Edits to a minibinder against a horseshoe crab EF-hand protein

Target, EF-hand calcium-binding domain-containing protein 2-like isoform X1 from Limulus polyphemus (possibly one domain of it): MIKVQSSFESDLQKKIVNAFEIFDQDGTRTVDIREIGTIMRSLGCCLSEADLQDILVELEDEDSPGYVNLETFLPMMTKFLLDQRFHPASSNKLLQAFQMFDADKKGYLTQAELTHFLTQDGECFTQDEMEEMLSAAVDPQSGHINYKEYVSHLVSENL

Starting binder, 93 residues: SDAEEDAEDERILASGDRKGQIRVLQKLLRGAQKRLEAKDILIKKILEPEEYDRLLRELGAKPGVVFWLFSQLSPEELVAFIEEGAAAVAARN

The binder's second helix spanned most of the modelled site. Its Leu25, Leu29 and Ala32 met a hydrophobic target surface including Leu94, Phe98, Phe101, Met133 and Leu154, while its far end reached target Ile22 and Phe23. Binder helix 1 lay by target His87 and Lys93, and helix 4 by target Asn158. Each edit's effect was inferred from computed models of the complex, so neither structures nor outcomes were measured.

The starting binder was the first working design, and p.Asp9Glu ranked level with it. In helix 1, the aspartate had made no lasting contact, whereas the longer glutamate formed a salt bridge with target Lys93. Binder Glu10 already paired with that lysine, so another acid may have been redundant.

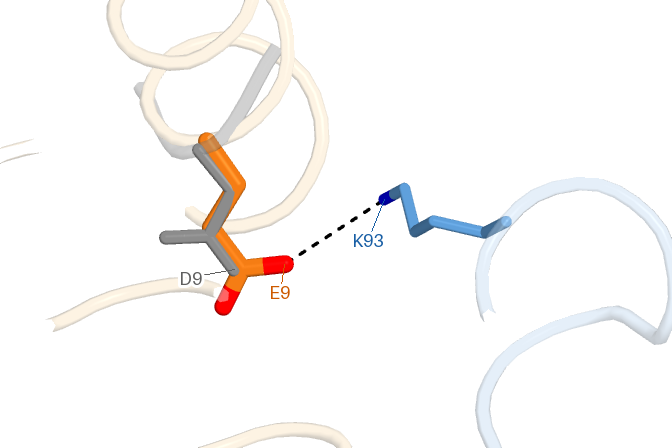
p.Asp9Glu near target Lys93, with the old side chain gray, the new one orange and target residues blue. The close-ups each come from a single predicted structure, whose polar contacts are dashed; the discussion ignores those that don't recur across predictions.

The pair p.Leu13Trp + p.Ile41Glu was predicted to be harmless. The larger tryptophan in helix 1 rested against target Met100, which leucine had only grazed. In helix 2, glutamate gave up isoleucine's packing with target Phe23 and Thr38. A gain and a loss may have cancelled, but neither was tested alone.

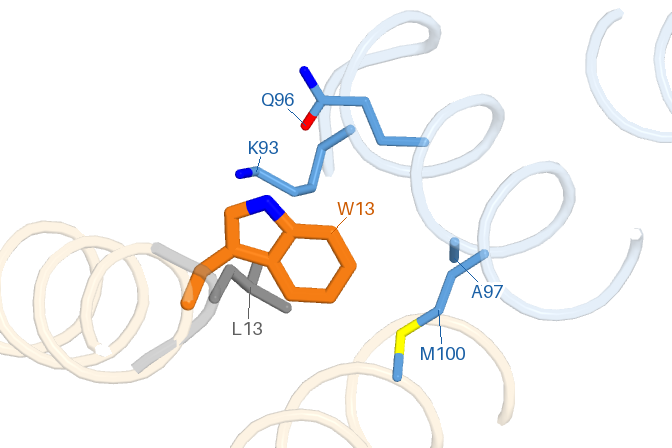
p.Leu13Trp with target Lys93, Gln96, Ala97 and Met100.

With p.Asp2Tyr + p.Glu10Arg, both in helix 1, expected affinity was unchanged. Tyrosine stayed against target His87 but lost the aspartate's salt bridge to Arg85 and hydrogen bond to the Phe86 backbone. Arginine traded the salt bridge with target Lys93 for hydrogen bonds to Ser90, Asn92 and Gln96. Binder Asp6 took over the lysine, perhaps compensating.

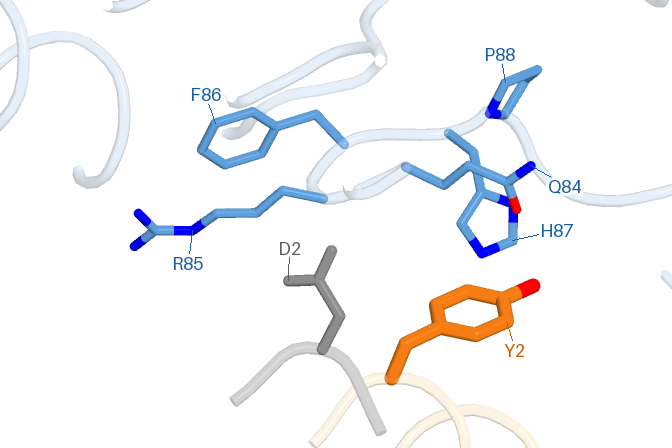
p.Asp2Tyr beside target Arg85, Phe86 and His87.

The design carrying p.Leu36Gln + p.Lys39Arg in helix 2 ranked about the same. Polar glutamine largely withdrew from target Leu154, where leucine had packed. Arginine hydrogen-bonded to the backbone of target Ser42, whereas lysine had bonded to that of Ser156. Binder Gln33 also lost its bond to the target Glu132 backbone.

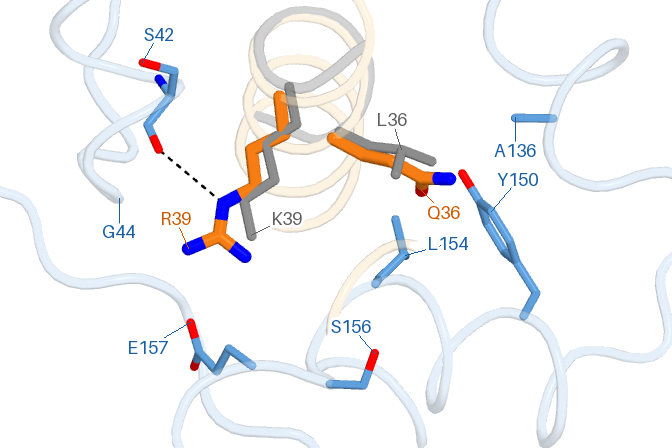
p.Leu36Gln + p.Lys39Arg among target Ser42, Leu154 and Ser156.

No change in affinity was expected from p.Lys34Arg. Like the lysine, this helix 2 arginine paired with target Glu129 and lay against target Arg41. It also brought its charge close to Arg41, so a base here had both an attractive and a repulsive neighbour.

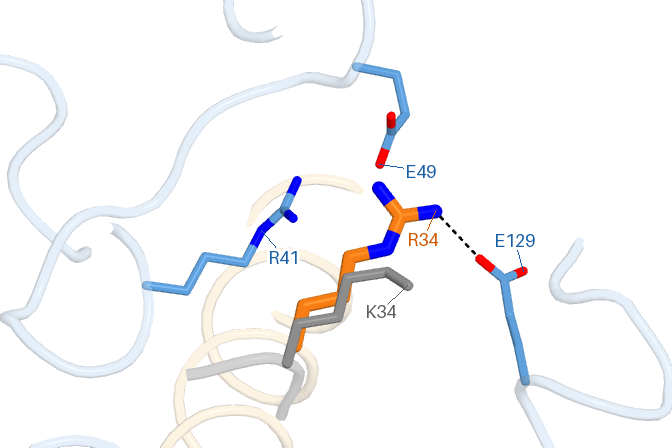
p.Lys34Arg with target Arg41, Glu49 and Glu129.

Together, p.Lys19Arg + p.Lys45Ala were predicted to be harmless. Near the start of helix 2, arginine formed a salt bridge with target Asp121, which lysine had only brushed. At the other end, alanine was too short to keep lysine's packing against target Ile22 and Phe23. The effects may have offset each other.

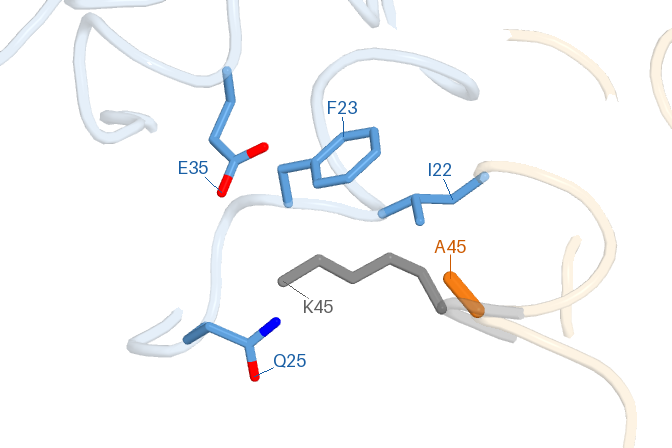
p.Lys45Ala near target Ile22, Phe23 and Glu35.

The combination p.Gln26Phe + p.Ala32Met ranked alongside the working design. In helix 2, Gln26 had hydrogen-bonded to the target backbone at Phe117, Leu118, Asp121 and Glu123. Phenylalanine could not, and instead leaned on target Leu118 and Cys124. Methionine kept alanine's contacts with target Leu94 and Leu154 and added Pro88, Ala89 and Val155, possibly making up the difference.

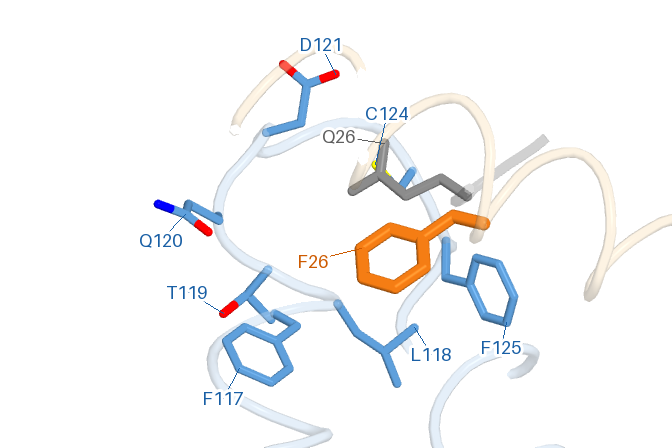
p.Gln26Phe beside target Phe117, Leu118, Asp121 and Cys124.

For p.Gln26Arg + p.Leu28Phe, again in helix 2, the prediction was neutral. Arginine, a hydrogen-bond donor like glutamine, bonded to the backbone in the same target stretch, now at Phe117, Gln120 and Gly122. Phenylalanine met target Ala89 and Lys93 just as leucine had, so its bulk found no new partner.

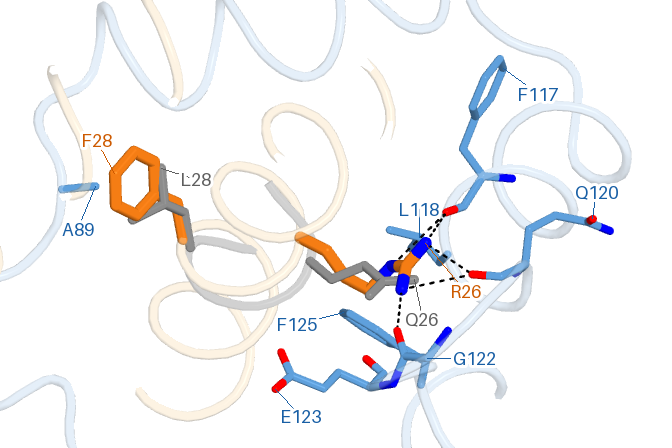
p.Gln26Arg + p.Leu28Phe with target Ala89, Phe117, Gln120 and Gly122.

Expected affinity held steady with p.Leu29Phe + p.Glu37Ser in helix 2. The ring retained leucine's contacts with target Phe98 and Met133 and extended to Leu94, Ala97 and Phe101. Serine replaced a like-charge encounter with target Glu132 by a hydrogen bond. Both looked favourable, but binder Gln26 and Gln33 lost bonds to the target backbone, which may have absorbed any gain.

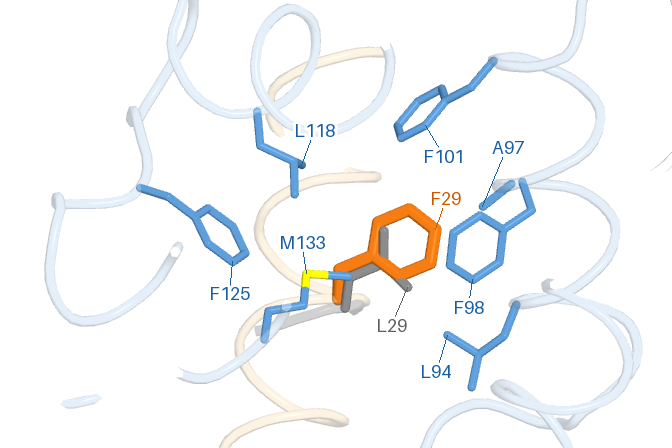
p.Leu29Phe among target Leu94, Phe98, Phe101 and Met133.

The edit p.Phe70Gln was expected to enhance affinity. In helix 4, phenylalanine had scarcely reached the target's last residue, Leu159. Glutamine hydrogen-bonded to target Ser156 and the Leu159 backbone and lay against Asn158 and Leu159. Binder Phe67 also gained target His153, and binder Leu78 met the target's tail. An amide probably suited this loop's exposed polar groups better than a ring did. This became the working design.

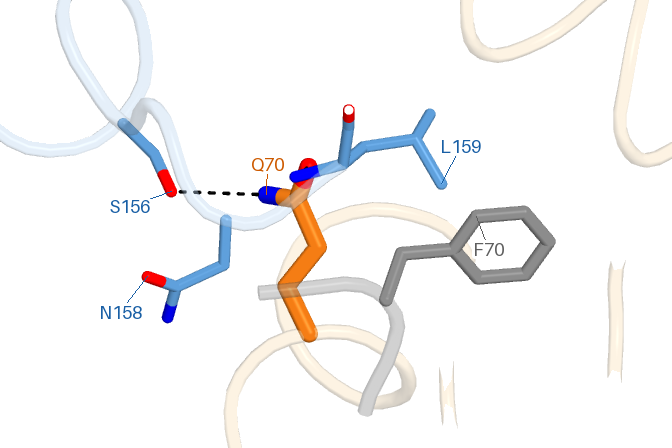
p.Phe70Gln with target Ser156, Asn158 and Leu159, the old binder laid onto the new pose.

On that background, p.Arg35Gln was predicted to be harmless. The helix 2 arginine had bonded to the backbone of target Gly44, Leu154 and Ser156, paired with Glu157, and packed against Gly44, Cys46 and Pro88. The shorter, neutral glutamine kept only the Gly44 contacts, suggesting that the rest of this network was dispensable.

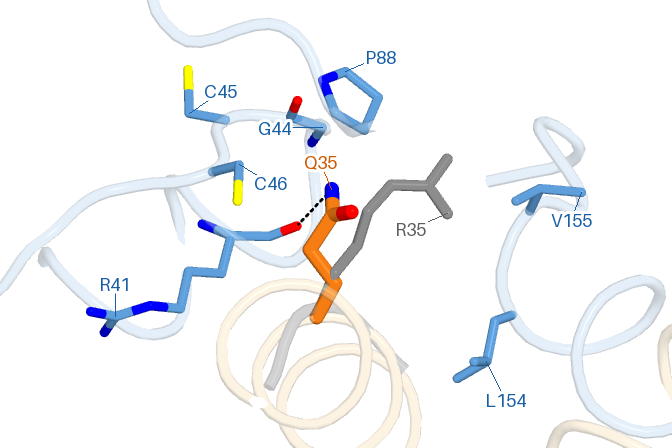
p.Arg35Gln near target Gly44, Cys46, Pro88 and Leu154.

At the same position, p.Arg35Ile ranked no better or worse than the working design. Isoleucine gave up all of arginine's polar bonds and nestled against target Arg41, Gly44, Cys45 and Cys46. The position apparently accepted basic, neutral polar and hydrophobic side chains alike.

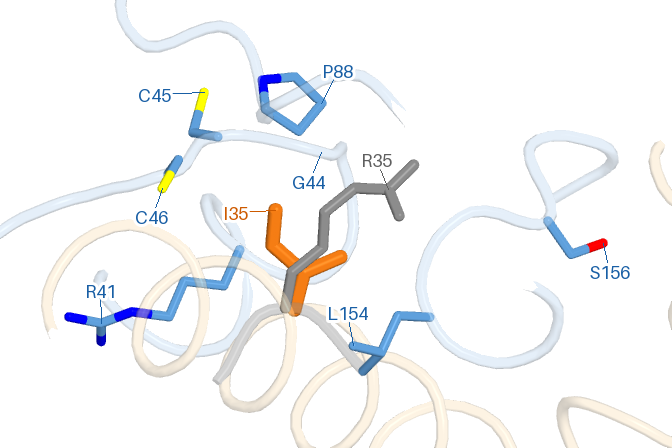
p.Arg35Ile beside target Arg41, Gly44, Cys45 and Cys46.

Likewise introduced alone, p.Glu83Ala left expected affinity where it was. Both side chains at this helix 5 position only skimmed target Asn18, so removing the charge had little to disturb.

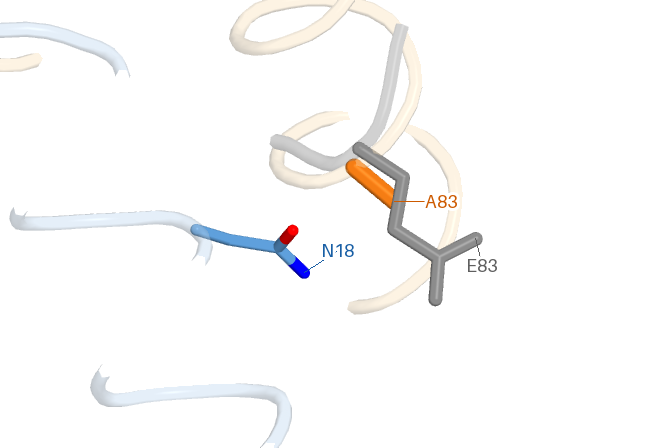
p.Glu83Ala near target Asn18.

The design with p.Phe67Lys ranked worse. In helix 4, the ring had rested against target His153, while lysine found no stable partner. Binder Gln70 lost its bond to target Ser156, Leu78 left target Asn158, and Arg35 lost its bond to the target Gly44 backbone. The ring probably helped seat helix 4 near the target's tail in a way a flexible, charged chain could not. Phe67 was retained.

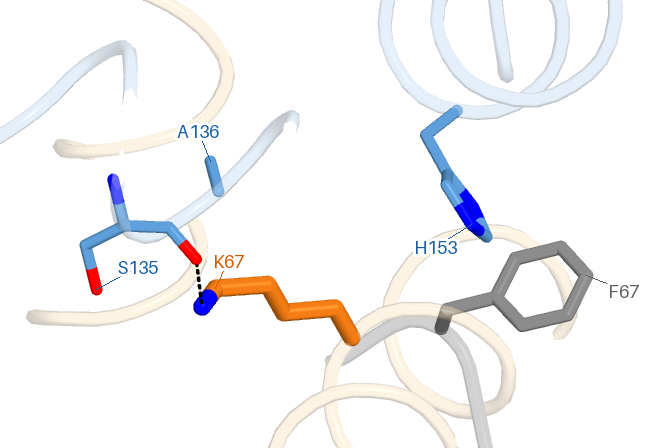
p.Phe67Lys with target Ser135, Ala136 and His153.

The edit p.Leu28Gly was predicted to be harmless. Removing this helix 2 side chain gave up most of its contact with target Ala89 and Lys93, while binder Asp9 and Leu13 picked up the lysine. Since the earlier design containing phenylalanine here was also neutral, side-chain size seemed to matter little.

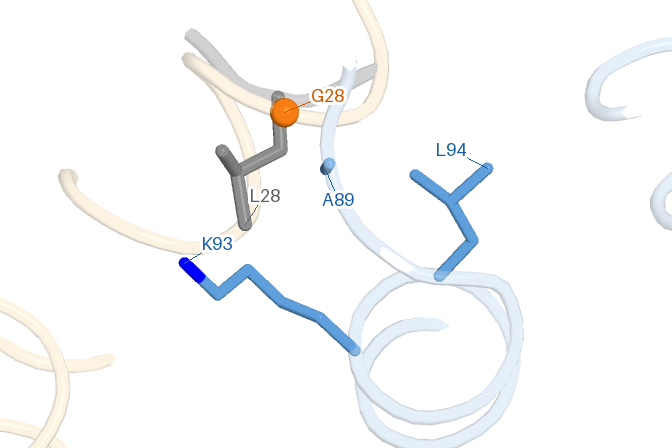
p.Leu28Gly near target Ala89, Lys93 and Leu94.

Combining p.Glu10Leu + p.Pro63Lys did not shift the ranking. In helix 1, leucine touched target Lys93 without a salt bridge, and binder Asp6 and Asp9 paired with it instead. In the loop before helix 4, lysine exchanged proline's contact with target Ala136 for packing against His153 and a salt bridge to Glu149. Binder Asp2 meanwhile lost target Arg85.

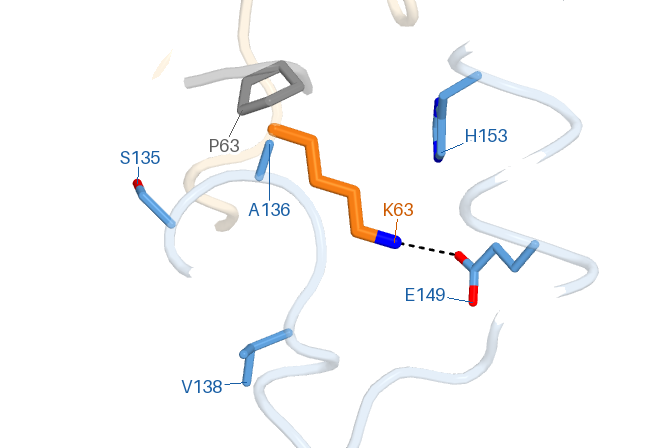
p.Pro63Lys with target Ala136, Glu149 and His153.

The pair p.Pro63Arg + p.Pro75Ala was predicted to be helpful. The loop arginine kept proline's contact with target Ala136, added Pro140, paired with Glu149 and hydrogen-bonded to the backbone of Ala136 and Ala137. In helix 5, alanine just reached target Asn158, where proline had no lasting contact. Binder Gln70 lost its bond to target Ser156, while binder Lys45 gained a salt bridge to target Glu35. Arginine's ability to bond in several directions offered a plausible explanation, but the edits were not separated. Both entered the working design.

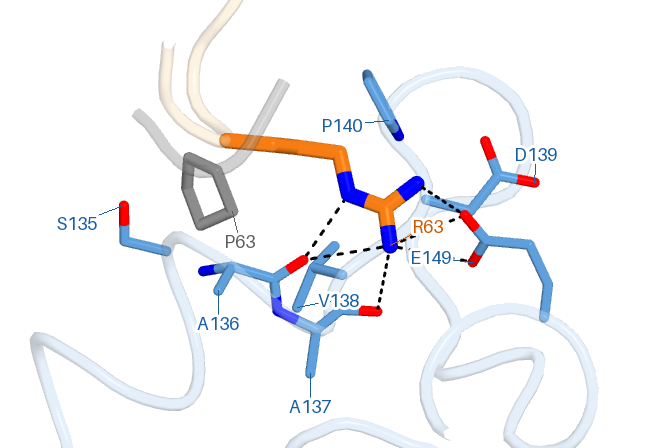
p.Pro63Arg with target Ala136, Ala137, Pro140 and Glu149, the old binder laid onto the new pose.

The edit p.Gln33Ile was expected to reduce affinity. In the middle of helix 2, glutamine had hydrogen-bonded to target Tyr150 and the Glu132 backbone while lying against Met133. Isoleucine kept only the Met133 contact, and binder Arg23, Gln26 and Arg30 also lost some contacts. Earlier designs had shed the Glu132 bond without penalty, so losing Tyr150 as well, or adding a branched side chain, was the likelier cause. Gln33 stayed.

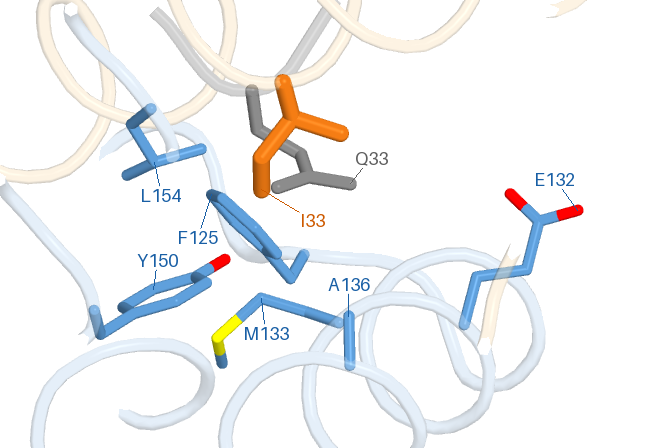
p.Gln33Ile among target Glu132, Met133 and Tyr150.

The best design was p.Pro63Arg + p.Phe70Gln + p.Pro75Ala, which ranked far better than the start and had a confidently predicted interface.

Final binder: SDAEEDAEDERILASGDRKGQIRVLQKLLRGAQKRLEAKDILIKKILEPEEYDRLLRELGAKRGVVFWLQSQLSAEELVAFIEEGAAAVAARN

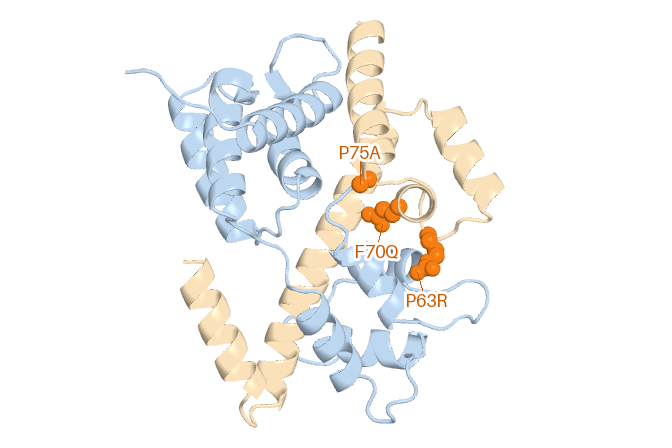
The final complex, with the target pale blue, the binder pale orange and the side chains that differ from the start as orange spheres.

The predictions favoured a binder that kept helix 2 across the site and also engaged the target's C-terminal region. Hydrophobic binder residues at 25, 29 and 32 covered the surface around target Leu94, Phe98, Phe101 and Met133, and those at 42 and 46 met target Ile22, although none was tested with a polar replacement. Within that helix, binder position 33 favoured glutamine, able to bond to target Tyr150. Beyond it, the preferred binder side chains were an aromatic ring at 67 against target Ala136, Tyr150 and His153, and an amide at 70, which finally bonded to target His153 and the Leu159 backbone. Arginine at 63, facing target Glu149 and the nearby backbone, was favoured in company with alanine at 75.

The edits to avoid were isoleucine at binder position 33 and lysine at 67, and by inference others that remove the same hydrogen bonds or ring. Binder positions 28, 34, 35 and 83 tolerated the replacements tried, as did helix 1, and extra bulk or an added salt bridge often brought no predicted gain.